Sequence changes in a minibinder against a putative pterin-4-alpha-carbinolamine dehydratase

The target was a putative pterin-4-alpha-carbinolamine dehydratase from Actinomycetota.

Target sequence: MADLLNPDALHHSLHELDGWNGTTEQLSKTYEFPDFAAAIAFVDRVAEHAEAMDHHPDIHVRWNKVTLEIASHAAGGVTQECVELARRADAALQRGSADLRDR

Starting binder sequence: VKRRRRPDMEIDIPITEEFDKDLEVAMKVLERMEKLGYYYEIYEVEEPDGPIVRIYVFREEDR

Nothing was tested at the bench, and all structures and effects on binding were computed.

Predicted binding after Ile13Arg was on par with that of the parent sequence, which was retained. In the binder's first strand, Ile13 had rested against target Phe36. Arginine kept that contact and also reached target Trp63, without evident benefit.

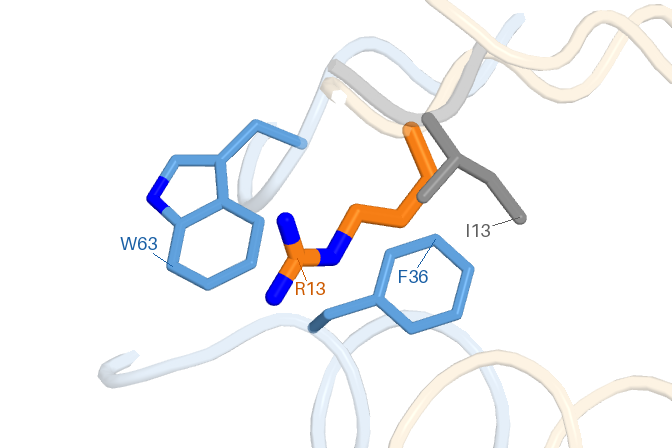
Ile13Arg beside target Phe36 and Trp63, with the old side chain gray, the new one orange and target residues blue. In every panel, a dashed line is a polar contact in that particular model; the description keeps to bonds found in a majority of the models.

With Lys21Arg, the complex was predicted to stay as it was, and the change was dropped. Neither side chain at this position in the binder's helix made steady contact with the target.

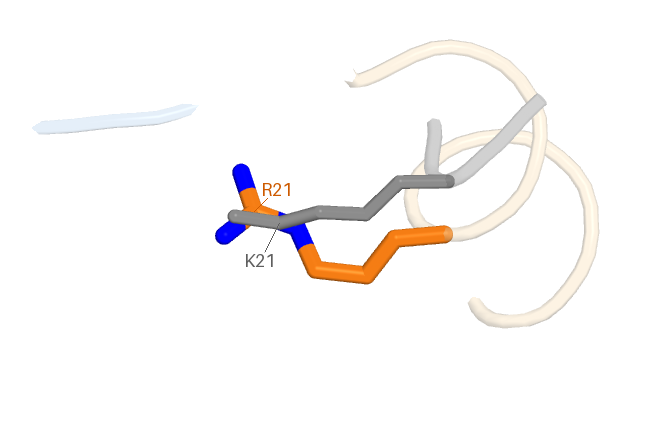
Lys21Arg, with no target residue close enough to be drawn.

With Val29Phe in place, the mutant was predicted to outbind the parent sequence, and it became the new parent. Valine in the binder's helix had touched target Ile40 and Asp44. The larger ring also reached target Val43, displacing the contact from binder Met9, while binder Met33 gained contact with target Ala47. Phenylalanine probably filled this largely nonpolar surface more completely.

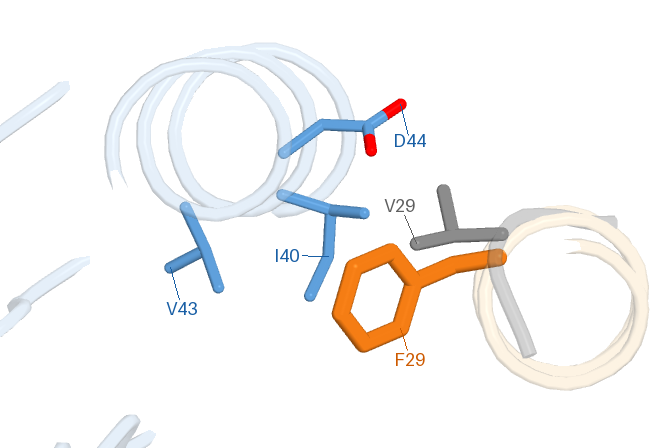
Val29Phe beside target Ile40, Val43 and Asp44.

The binder was next changed by Arg4Asn, Asp8Val, Leu36Arg and Glu61Lys. Predicted binding improved, and all four were carried into the parent sequence. Binder loop position 4 remained free of steady contacts. Val8 kept the backbone hydrogen bond to target Ile59 and added packing against target His56. On the binder's helix, Leu36 had merely leaned on target Glu51, whereas Arg36 formed salt bridges with it and target Asp44, whose backbone it also hydrogen-bonded. Binder Lys61, in a loop, gained a salt bridge to target Asp54. Added positive charge plausibly suited this acidic region, although no single change could be credited.

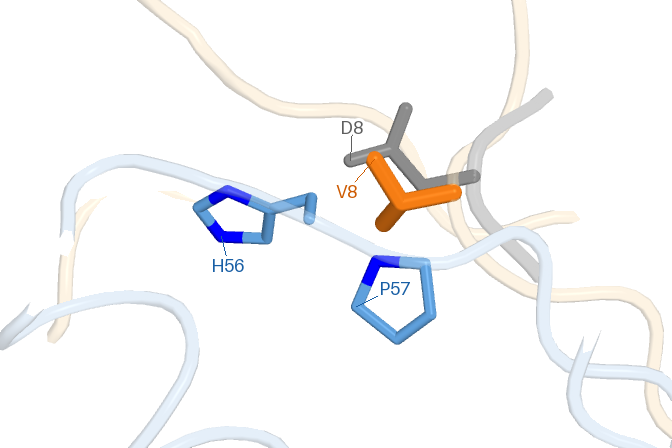
Asp8Val beside target His56 and Pro57.

The modeled complex suggested that Phe29Arg greatly loosened binding, and phenylalanine was retained. Arginine touched the same target residues and formed a salt bridge with Asp44, but binder Arg36 lost its own bridge there, and binder Met33 left target Ala47. A charge against target Ile40 and Val43 was probably a poor substitute for a nonpolar ring.

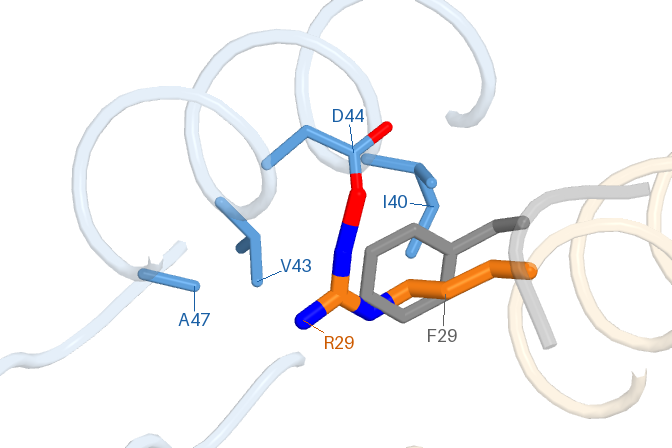
Phe29Arg beside target Ile40, Val43, Asp44 and Ala47.

After Glu10Arg, Ile13Met, Pro14Ile and Val25Pro, predicted binding was far worse than that of the parent sequence, and the mutant was discarded. Binder Arg10 kept its backbone pairing but lost the hydrogen bond to target His60, while Met13 and Ile14 preserved contacts with target Phe36 and Trp63, respectively. Binder Val25 had covered target Phe36, Ala37 and Ile40, but proline touched only Ala37. Lost packing and proline's tendency to distort a helix were plausible causes.

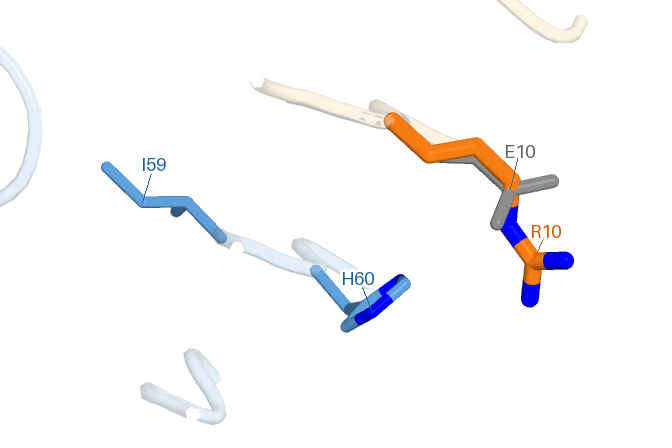
Glu10Arg beside target Ile59 and His60.

Tyr38Asn left the predicted strength of the complex about the same and was not kept. In the binder's second strand, tyrosine had packed against and hydrogen-bonded to target Glu51 and His56. Asparagine made no steady contact, while binder Arg36 gained a salt bridge to target Glu48. The tyrosine contacts therefore seemed dispensable or readily offset.

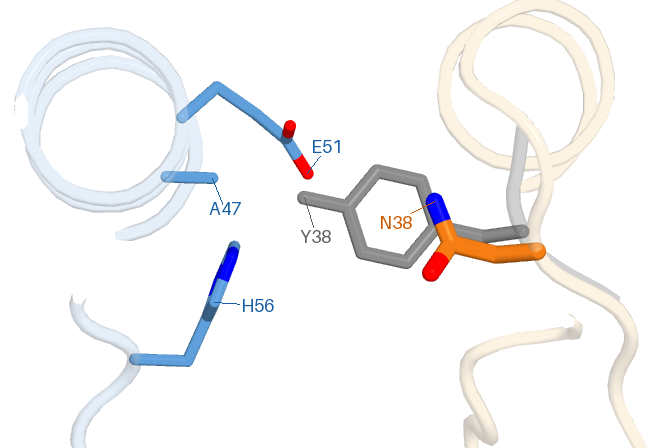
Tyr38Asn beside target Ala47, Glu51 and His56.

With Asn4Gly, Arg6Lys, Val8Gln and Glu10Ile in place, the mutant matched the parent sequence in predicted binding and did not replace it. Binder position 4 still lacked steady contacts, and Lys6 preserved the salt bridge to target Asp58. Binder Gln8 added hydrogen bonds to target Asp58 and the backbone of His56 and Pro57, while Ile10 packed against target His60 instead of hydrogen-bonding to it. Binder Tyr38 lost contacts. Backbone pairing persisted at positions 8 and 10, which may explain the tolerance.

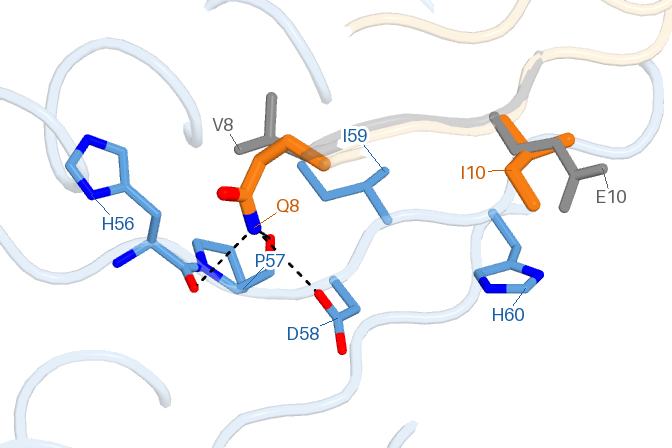
Val8Gln and Glu10Ile beside target His56, Pro57, Asp58, Ile59 and His60.

The next mutant carried Ile11Val, Ile13Val, Val25Ile and Tyr38Phe. Predicted binding was impaired, and the changes were dropped. In the binder's first strand, the shorter Val11 still touched target Phe36 and Val61 but no longer reached Ile40. Binder Val13 and Ile25 kept their predecessors' contacts, and Phe38 packed without tyrosine's hydrogen bonds. Since asparagine had been tolerated at position 38, thinner packing at position 11 was a likelier, though unproven, cause.

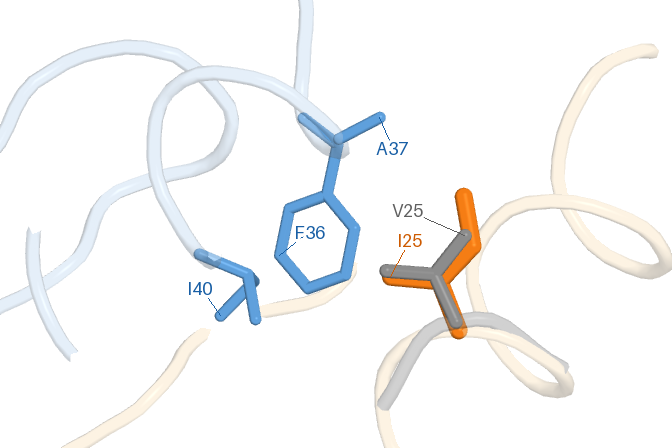
Val25Ile beside target Phe36, Ala37 and Ile40.

The model suggested that Phe29Tyr, Arg36Leu, Tyr38Lys and Lys61Tyr together loosened binding severely, so the parent sequence stood. Binder Tyr29 touched the same residues as phenylalanine but brought a hydroxyl to a largely nonpolar site. Binder Leu36 and Tyr61 lost the salt bridges to target Asp44, Glu51 and Asp54, for which a new bridge from binder Lys38 to Glu51 apparently could not compensate.

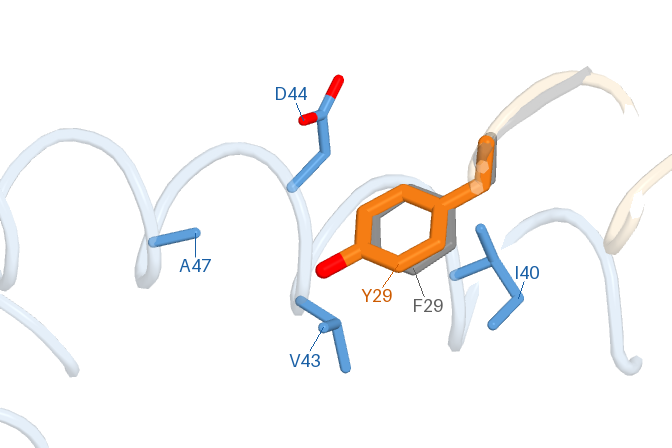
Phe29Tyr beside target Ile40, Val43, Asp44 and Ala47.

Binding after Glu10His, Asp12Glu, Val25Gly and Arg59Lys was computed to be far worse than that of the parent sequence, and none was kept. Binder His10 still hydrogen-bonded to target His60, but Glu12 lost the salt bridge to target Arg62. In the binder's third strand, Lys59 lost the bridge to target Asp54 and the hydrogen bond to His56. Binder Gly25 gave up all packing on target Phe36, Ala37 and Ile40 and may also have destabilized the helix.

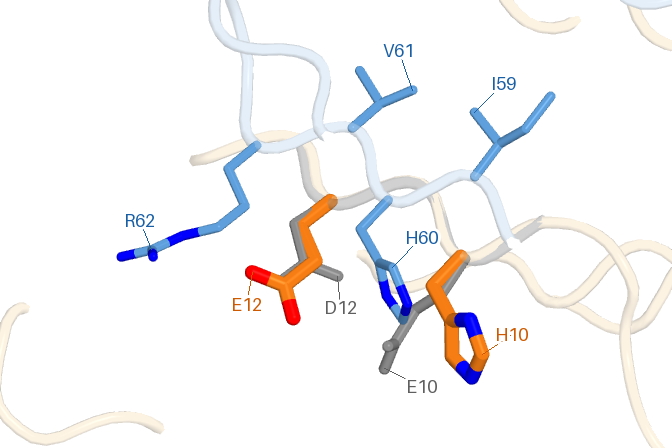
Asp12Glu and Glu10His beside target Ile59, His60, Val61 and Arg62.

Owing to Pro7Lys, Asp22Thr, Phe29His and Tyr38Phe, the complex was predicted to weaken sharply, and the mutant was set aside. Binder loop position 7 only grazed the target in either form. Binder Thr22 packed against target Trp63 in place of hydrogen-bonding to it, and Phe38 kept only its packing on target His56. Binder His29 added a hydrogen bond to target Asp44, but Arg36 lost its bridge there and Ile11 lost target Ile40. A more polar residue at position 29 may again have been costly.

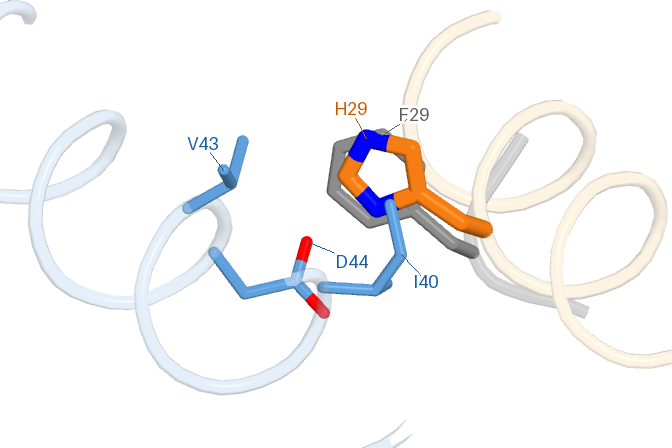
Phe29His beside target Ile40, Val43 and Asp44.

With Glu10Asp in place, the binder was expected to match the parent sequence, which was retained. The shorter acid preserved backbone pairing with target Ile59 and Val61 and the hydrogen bond to His60, against which it also packed.

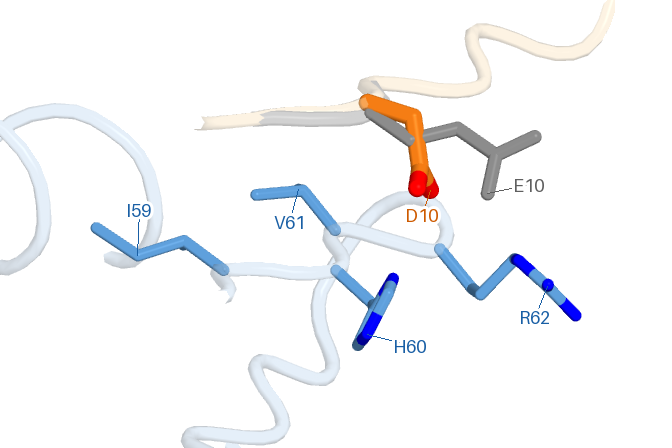
Glu10Asp beside target Ile59, His60, Val61 and Arg62.

The binder was then changed by Arg32Tyr. No net effect on binding was predicted, and arginine was kept. This helix position exchanged a salt bridge with target Asp44 for packing against it. The bridge seemed dispensable, perhaps because binder Arg36 also paired with that acid.

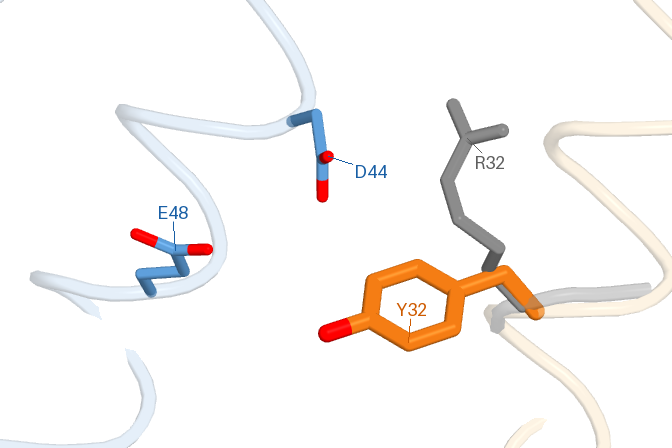
Arg32Tyr beside target Asp44 and Glu48.

Modeling indicated that Arg6Leu, Pro14Tyr, Asp22Ala and Tyr38Arg greatly loosened binding, and they were discarded. Binder Leu6 lost the salt bridge to target Asp58, Ala22 lost the hydrogen bond to target Trp63, and Lys61 parted from target Asp54. Binder Tyr14 added packing on target Arg62, and Arg38 traded tyrosine's contacts for a bridge to target Glu51. The polar losses may have outweighed these gains.

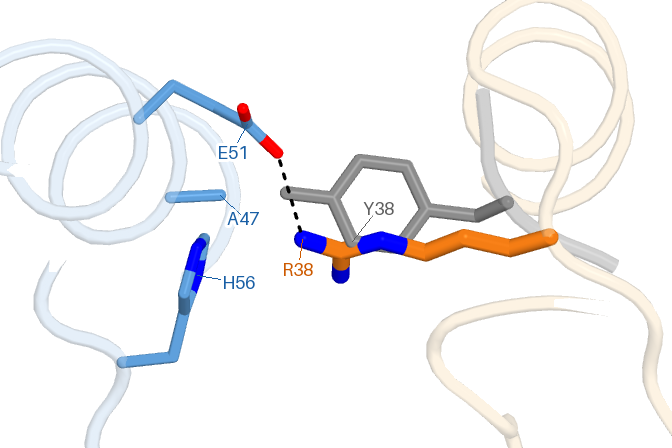
Tyr38Arg beside target Ala47, Glu51 and His56.

After Asp22Leu, Ala26Trp, Arg32Lys and Arg36Thr, predicted binding fell far below that of the parent sequence, which was retained. Binder Lys32 kept the bridge to target Asp44, but Thr36 lost its contacts and Leu22 lost the hydrogen bond to target Trp63. In the binder's helix, Ala26 had sat against target Phe36, whereas tryptophan lay against Ile40 and Val61. Binder Ile11 and Ile13 both lost target Phe36, suggesting that the bulky ring crowded the core of the interface.

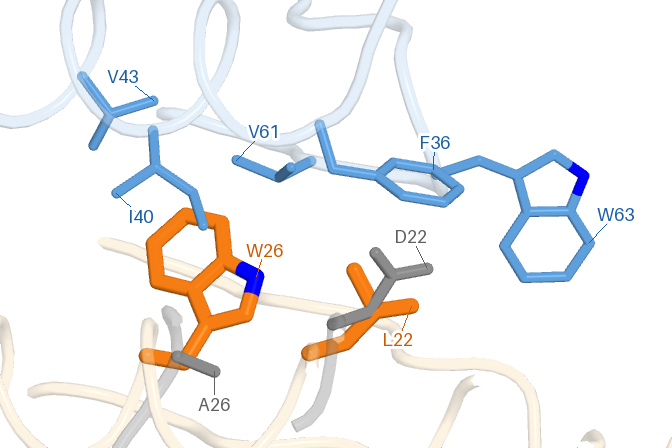
Ala26Trp and Asp22Leu beside target Phe36, Ile40, Val43, Val61 and Trp63.

The best design combined Val29Phe with Arg4Asn, Asp8Val, Leu36Arg and Glu61Lys. It was predicted to bind far better than the starting binder, with a confidently modeled interface.

Final binder sequence: VKRNRRPVMEIDIPITEEFDKDLEVAMKFLERMEKRGYYYEIYEVEEPDGPIVRIYVFREKDR

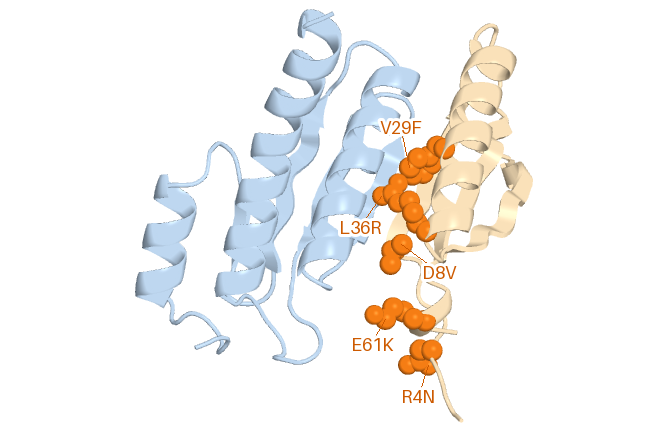
The final complex, with the target pale blue, the binder pale orange and side chains that differ from the start as orange spheres.

Overall, the predictions favored a binder strand whose positions 8, 10 and 12 paired through the backbone with target Ile59, Val61 and Trp63, with some freedom of side chain at 8 and 10. They also favored close nonpolar packing over target Phe36, Ile40 and Val43. Phenylalanine at binder position 29 had the clearest support, alongside Ile11, a branched residue at 25 and a small one at 26. Around this core, the favored designs placed basic side chains at binder positions 6, 36, 59 and 61 against target Asp58, Asp44, Glu51 and Asp54, with binder Asp12 facing target Arg62 and binder Asp22 hydrogen-bonded to target Trp63. Single changes at binder positions 10, 13, 21, 32 and 38 made little predicted difference. The predictions argued against arginine at position 29 and, less certainly because these came with other changes, against polar rings there, proline or glycine at 25, bulk at 26, a shorter side chain at 11 and removal of the surrounding polar contacts.